The target is a Bet v I/major latex protein domain protein from asterids, and the sequence here may be just one domain of it. The binding site is formed by two helical stretches and the loops beside them.

Target sequence: MGAITVTEEFTSPISALRLFKALILDADNLIPKIAPQAIKNVEKIEGDGGPGTIKQMNFAEGSEFKYVKHRIDALDKENMSYSYTLIEGDALMNILESISYEIKIESTPEGGTKGKNTSTYNTKPGVEIKEEDIKAGKEKAAGVFKAVEAYLLANPDAYVN

Starting binder, a 72-residue minibinder: MKEEFIKALEEAEKMSAEEAFIYLSKVFIDYYLKAKGEGRKKVYEAFKEAMKEVPPGEYEAGLKSLLEFFYN

One side of the site holds the target's Lys33, Ile34 and Gln37. The other is an alanine-rich helix that includes its Lys146, Ala150, Tyr151 and Ala154. The binder faces them mainly with its second and fourth helices. Every structure and binding effect described here is computed, not measured. Each variant is built from the current lead, the best design so far, and compared with it.

Q: In the binder's second helix, Glu18 forms a salt bridge with the target's Lys33 and a hydrogen bond with its Tyr151, while Ile29 rests against its Gln37. What's the binding verdict on E18Q with I29M?

A: Unfavorable: weaker binding is predicted, and the variant has no reliable pose. Glutamine lacks the charge for a salt bridge, which may matter, but the more flexible methionine could also contribute.

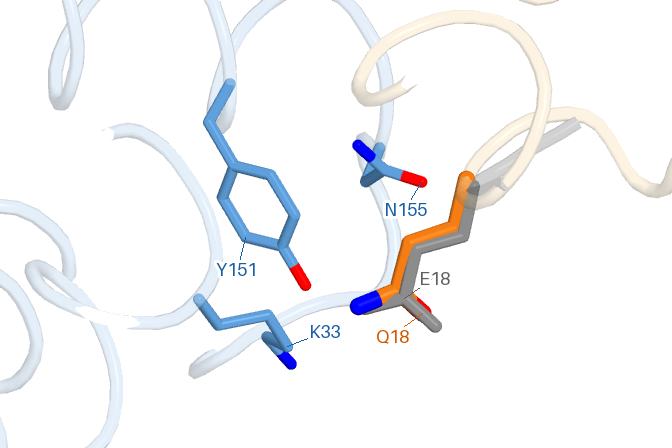
E18Q overlaid on the earlier pose near the target's Lys33, Tyr151 and Asn155, with the old side chain gray, the new one orange and target residues blue. Throughout, dashed lines are the polar contacts of just the one model drawn; only those that persist from model to model count as bonds in the text.

Q: E18D shortens that same glutamate, and E58D shortens a binder loop residue that only grazes the target's Ala154. Would the pair be expected to raise or lower binding?

A: Lower it, most likely by a lot, with no dependable placement on the target. Both charges survive, so reach may be the issue, though the two changes cannot be separated.

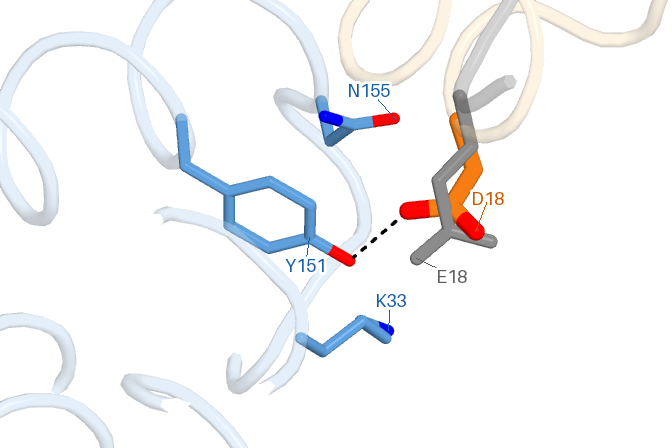
E18D beside the target's Lys33, Tyr151 and Asn155.

Q: The binder's Phe21 lies against the target's Ala150, Tyr151 and Ala154. Its Phe69, in the fourth helix, covers the target's Ala142, Gly143 and Lys146. Would F21W with F69I be a gain or a loss?

A: A large predicted loss, and the model cannot settle on a complex. Tryptophan may crowd one patch, while branched isoleucine may cover the other less well than a flat ring.

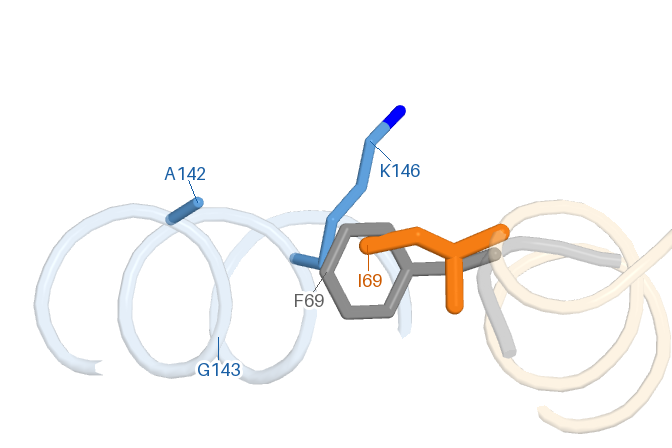
F69I overlaid on the earlier pose, with the target's Ala142, Gly143 and Lys146.

Q: The next variant pairs E18D, at the salt bridge, with G62Y. The binder's Gly62, in the fourth helix, lightly brushes the target's Ala150, Leu153 and Ala154. Is this an upgrade or a downgrade?

A: A steep downgrade in the prediction, leaving no trustworthy pose. Glycine may let the helices approach closely where a tyrosine would not fit, but the shortened acid is also a suspect.

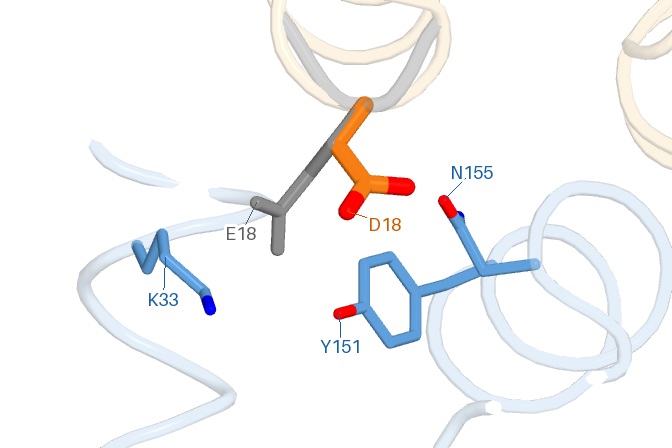
E18D overlaid on the earlier pose, with the target's Lys33, Tyr151 and Asn155.

Q: The binder's Glu58 makes only glancing contact with the target's Ala154. Does E58Q bring about stronger binding?

A: Yes, stronger binding is predicted, and E58Q is carried forward. Gln58 grazes the same alanine, so the contacts do not explain the gain. Removing a negative charge at the edge of the interface may help.

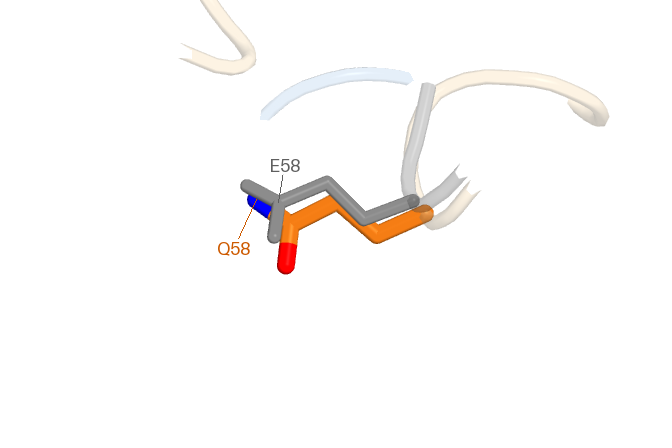
E58Q, with no target residue near enough to be drawn.

Q: F21Y adds a hydroxyl to the binder ring lying on the target's Ala150, Tyr151 and Ala154. F70Y does the same to a fourth-helix ring with no steady target contact. What's the verdict?

A: Favorable: the model predicts stronger binding, and both changes join the current lead. Tyr21 keeps the same packing partners, while Tyr70 donates or accepts a hydrogen bond with the target's Gln37. That bond is a plausible contributor, but neither change is tested alone.

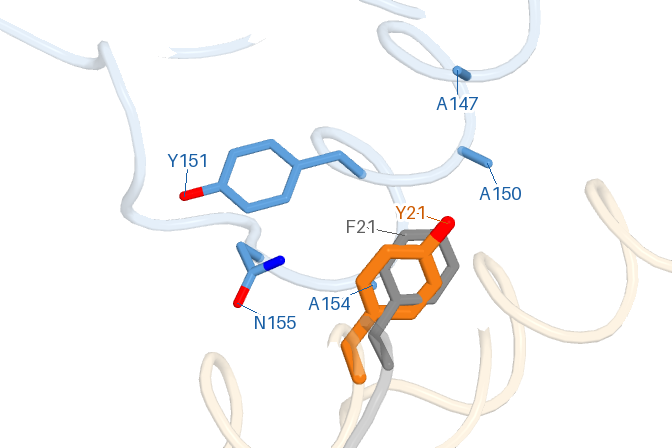
F21Y among the target's Ala147, Ala150, Tyr151, Ala154 and Asn155.

Q: In the binder's fourth helix, Tyr59 leans on the target's Ala154, and Phe69 on its Gly143 and Lys146. Would Y59K with F69L be expected to raise or lower binding?

A: Lower it sharply, most likely, and no convincing pose emerges. Two aromatic rings disappear together. Their broad faces probably suit a target helix whose small side chains leave it fairly flat.

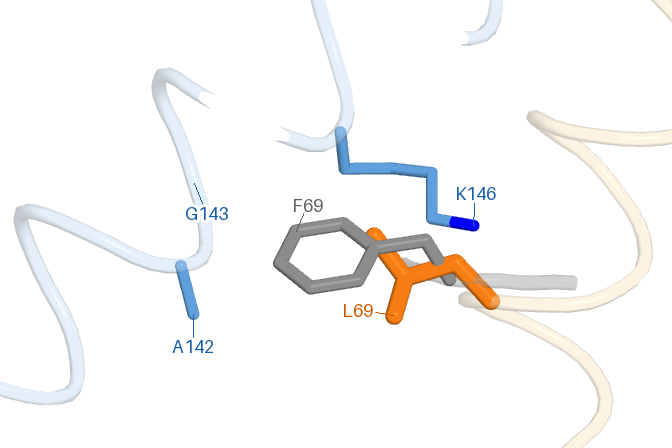
F69L overlaid on the earlier pose, with the target's Ala142, Gly143 and Lys146.

Q: The binder's Ile29 sits against the target's Gln37. Would I29K alone be a gain or a loss?

A: A heavy computed loss, with the binder's position left uncertain. A charged, flexible lysine probably cannot replace isoleucine's compact nonpolar surface, and it may be unwelcome on the side of the site that carries the target's Lys33.

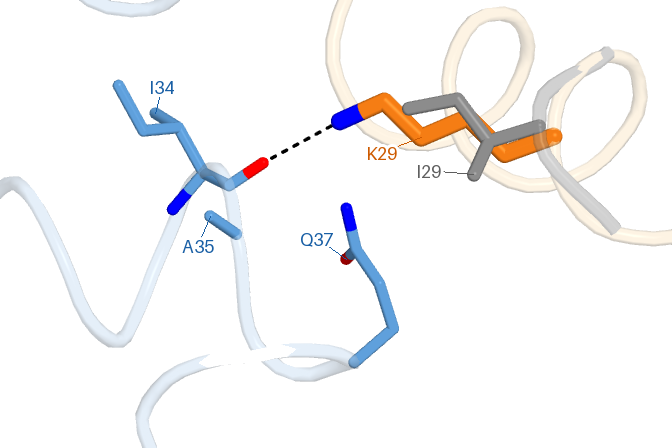
I29K near the target's Ile34, Ala35 and Gln37.

Q: The binder's Tyr21 covers the target's Ala150, Tyr151 and Ala154. Is the Y21W variant an upgrade or a downgrade?

A: A major downgrade, as modelled, with no reliable complex. This time tryptophan is the only change. Phenylalanine and tyrosine both fit here, so the double ring is probably too large or poorly shaped for the space.

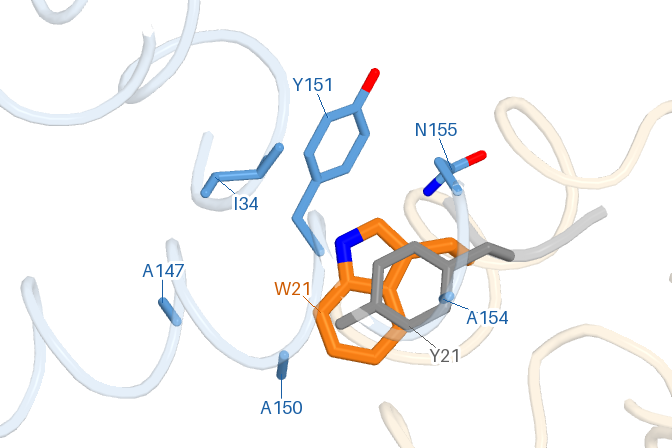
Y21W with the target's Ile34, Ala147, Ala150, Tyr151, Ala154 and Asn155.

Q: The binder's Leu66 touches the target's Ala150, and its Tyr70 hydrogen-bonds to the target's Gln37. Does L66Y with Y70L bring about stronger binding?

A: No, predicted binding weakens greatly, and the pose becomes doubtful. Leucine cannot make that side-chain hydrogen bond, and tyrosine at 66 may be too bulky between the helices. Either could be responsible.

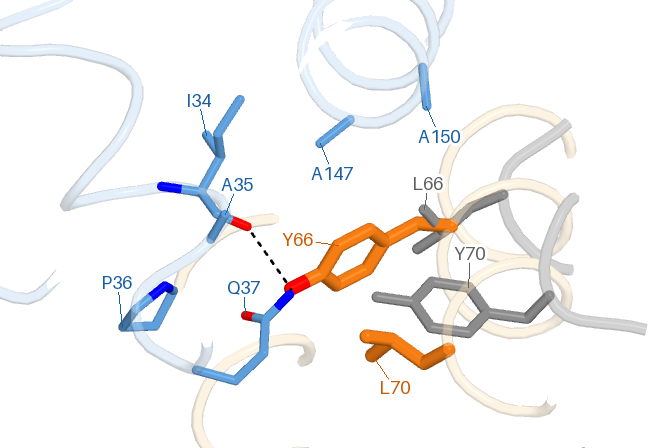
L66Y and Y70L with the target's Ile34, Ala35, Pro36, Gln37, Ala147 and Ala150.

Q: In the binder's second helix, Ala17 just reaches the target's Asn155, and Ile22 contacts its Lys33. What's the verdict on A17N with I22L?

A: Favorable: much stronger binding is predicted, and both changes enter the current lead. Asn17 hydrogen-bonds to the target's Asn155 and to the backbone of its Ala154. Leu22 keeps the contact with the target's Lys33 and adds its Ile34 and Tyr151. The amide seems to suit the polar end of the target helix, while leucine, branching farther from the backbone, may fill the nonpolar gap better. How the credit divides is unknown.

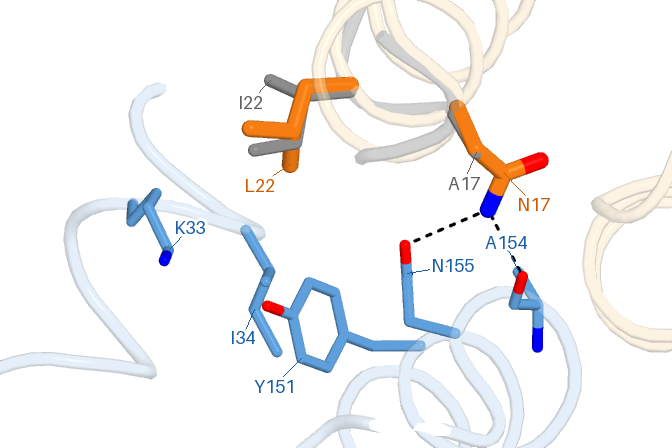
I22L and A17N with the target's Lys33, Ile34, Tyr151, Ala154 and Asn155.

Q: Y21L puts an aliphatic side chain where the binder's tyrosine meets the target's Ala150, Tyr151 and Ala154. Would it be expected to raise or lower binding?

A: Lower it, most likely by a wide margin, without a credible pose. Leucine is nonpolar but smaller and not flat. Together with the tryptophan result, this suggests that the position needs a single aromatic ring.

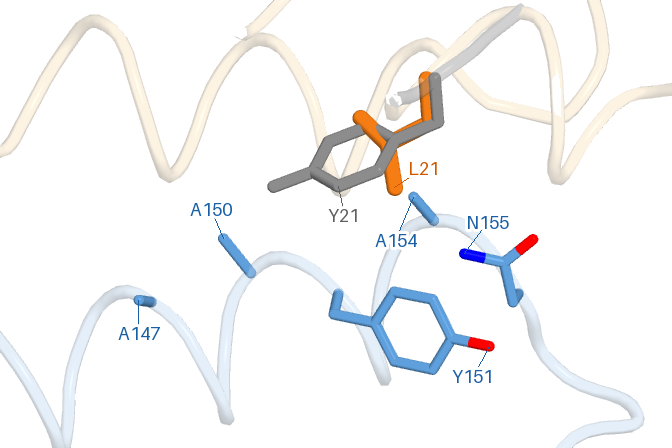
Y21L overlaid on the earlier pose, with the target's Ala147, Ala150, Tyr151, Ala154 and Asn155.

Q: The binder's Glu18 now touches the target's Asn155 as well as bonding to its Lys33 and Tyr151. The binder's Tyr59 still rests on the target's Ala154. Would E18F with Y59E be a gain or a loss?

A: A large loss in the model, which cannot place the binder with confidence. Phenylalanine can make neither polar bond, and glutamate sets a charge against a nonpolar alanine. Both look like mismatches, though neither is isolated.

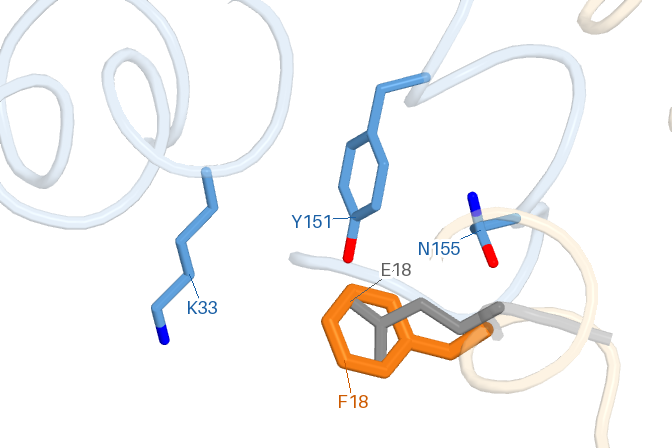
E18F beside the target's Lys33, Tyr151 and Asn155.

Q: The binder's Leu22 contacts the target's Lys33, Ile34 and Tyr151, and its Phe69 contacts the target's Gly143 and Lys146. Is L22I with F69L an upgrade or a downgrade?

A: A predicted downgrade. On the target, Ile22 reaches only Lys33, and Leu69 touches Lys146 and Ala147 instead of Gly143 and Lys146.

Other contacts shift too. The binder's Ser65 trades a hydrogen bond with the target's Lys146 for packing on its Ala150, and the binder's Tyr70 regains a bond to the target's Gln37 that the current lead lacks. The binder's Glu18 and Tyr21 lose touch with the target's Asn155 and Ala150, respectively. Thinner packing overall may explain the decline.

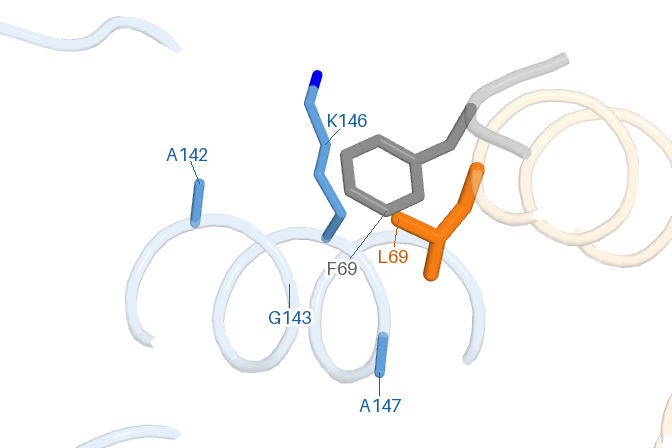
F69L with the target's Ala142, Gly143, Lys146 and Ala147.

Q: L22Y alters the binder leucine that meets the target's Lys33, Ile34 and Tyr151. G62A adds a methyl group where the binder skims the target's Ala150, Leu153 and Ala154. Does the pair bring about stronger binding?

A: No, computed binding falls steeply, and no dependable pose remains. Both changes add bulk where the surfaces already approach each other, so crowding at either position is plausible.

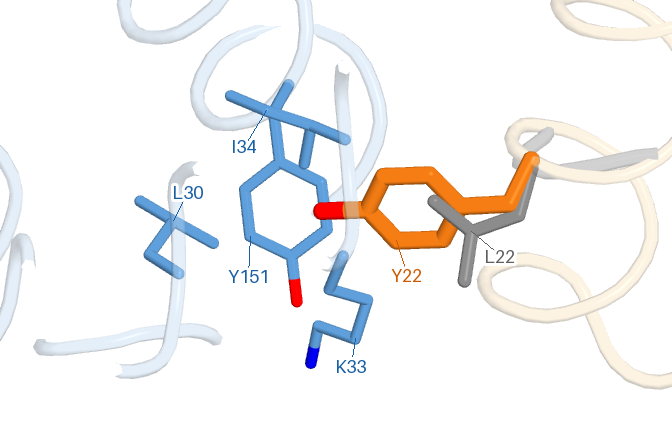
L22Y overlaid on the earlier pose, with the target's Leu30, Lys33, Ile34 and Tyr151.

Q: E18D shortens the binder's link to the target's Lys33, Tyr151 and Asn155. L33F replaces the binder's own Leu33, a second-helix residue lying against the target's Gln37. What's the verdict?

A: Unfavorable: weaker binding is predicted. Asp18 keeps its hydrogen bond and packing with the target's Tyr151 but loses the salt bridge and the contact with its Asn155. Phe33 has no steady target contact. Aspartate appears too short to serve all of glutamate's partners, though the lost leucine contact may also count.

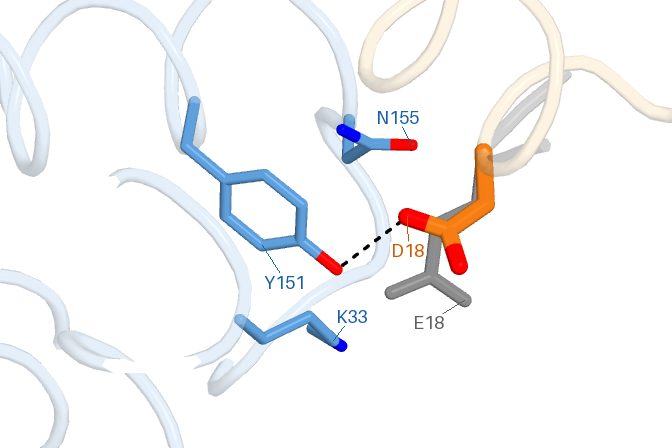
E18D with the target's Lys33, Tyr151 and Asn155.

The best design overall carries A17N, F21Y, I22L, E58Q and F70Y. It is predicted to bind much better than the starting design, with a confidently modelled interface.

Final sequence: MKEEFIKALEEAEKMSNEEAYLYLSKVFIDYYLKAKGEGRKKVYEAFKEAMKEVPPGQYEAGLKSLLEFYYN

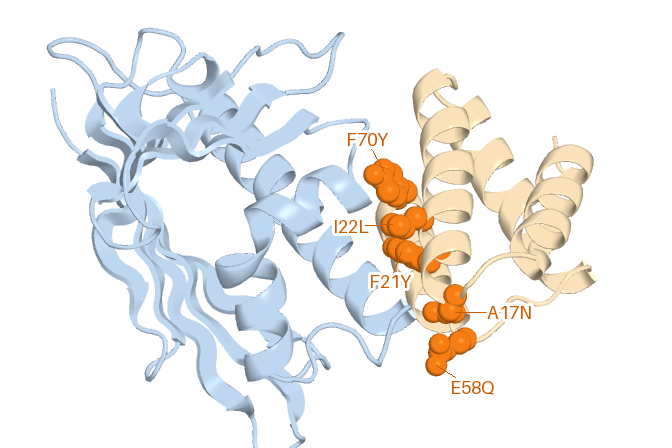
The final complex, with the target pale blue, the binder pale orange and the side chains that differ from the start as orange spheres.

So what does this target want from a binder? The predictions favor a second helix that joins polar bonds to closely fitted packing. Asn17 bonds to the target's Asn155 and Ala154 backbone, and Glu18 has the charge and length to reach both its Lys33 and Tyr151. Position 21 takes a single aromatic ring against the target's Ala150, Tyr151 and Ala154. Leu22 spans the target's Lys33, Ile34 and Tyr151, while nonpolar Ile29 and Leu33 meet its Gln37.

Along the fourth helix, the predictions favor keeping Tyr59, Leu66 and Phe69 against the target's alanine-rich helix, with Ser65 bonding to its Lys146 and a small Gly62 leaving room. In the loop, neutral Gln58 is preferred to an acid and ends up against the target's Pro156. Tyr70 is retained, but its hydrogen bond is absent from the final model.

The clearest things to avoid, each tested alone, are tryptophan or leucine at binder position 21 and lysine at 29. Replacing Glu18, removing the rings at 59 or 69, and adding bulk at 22, 62 or 66 also go with weaker predicted binding, but only in paired changes, so those cautions are less certain.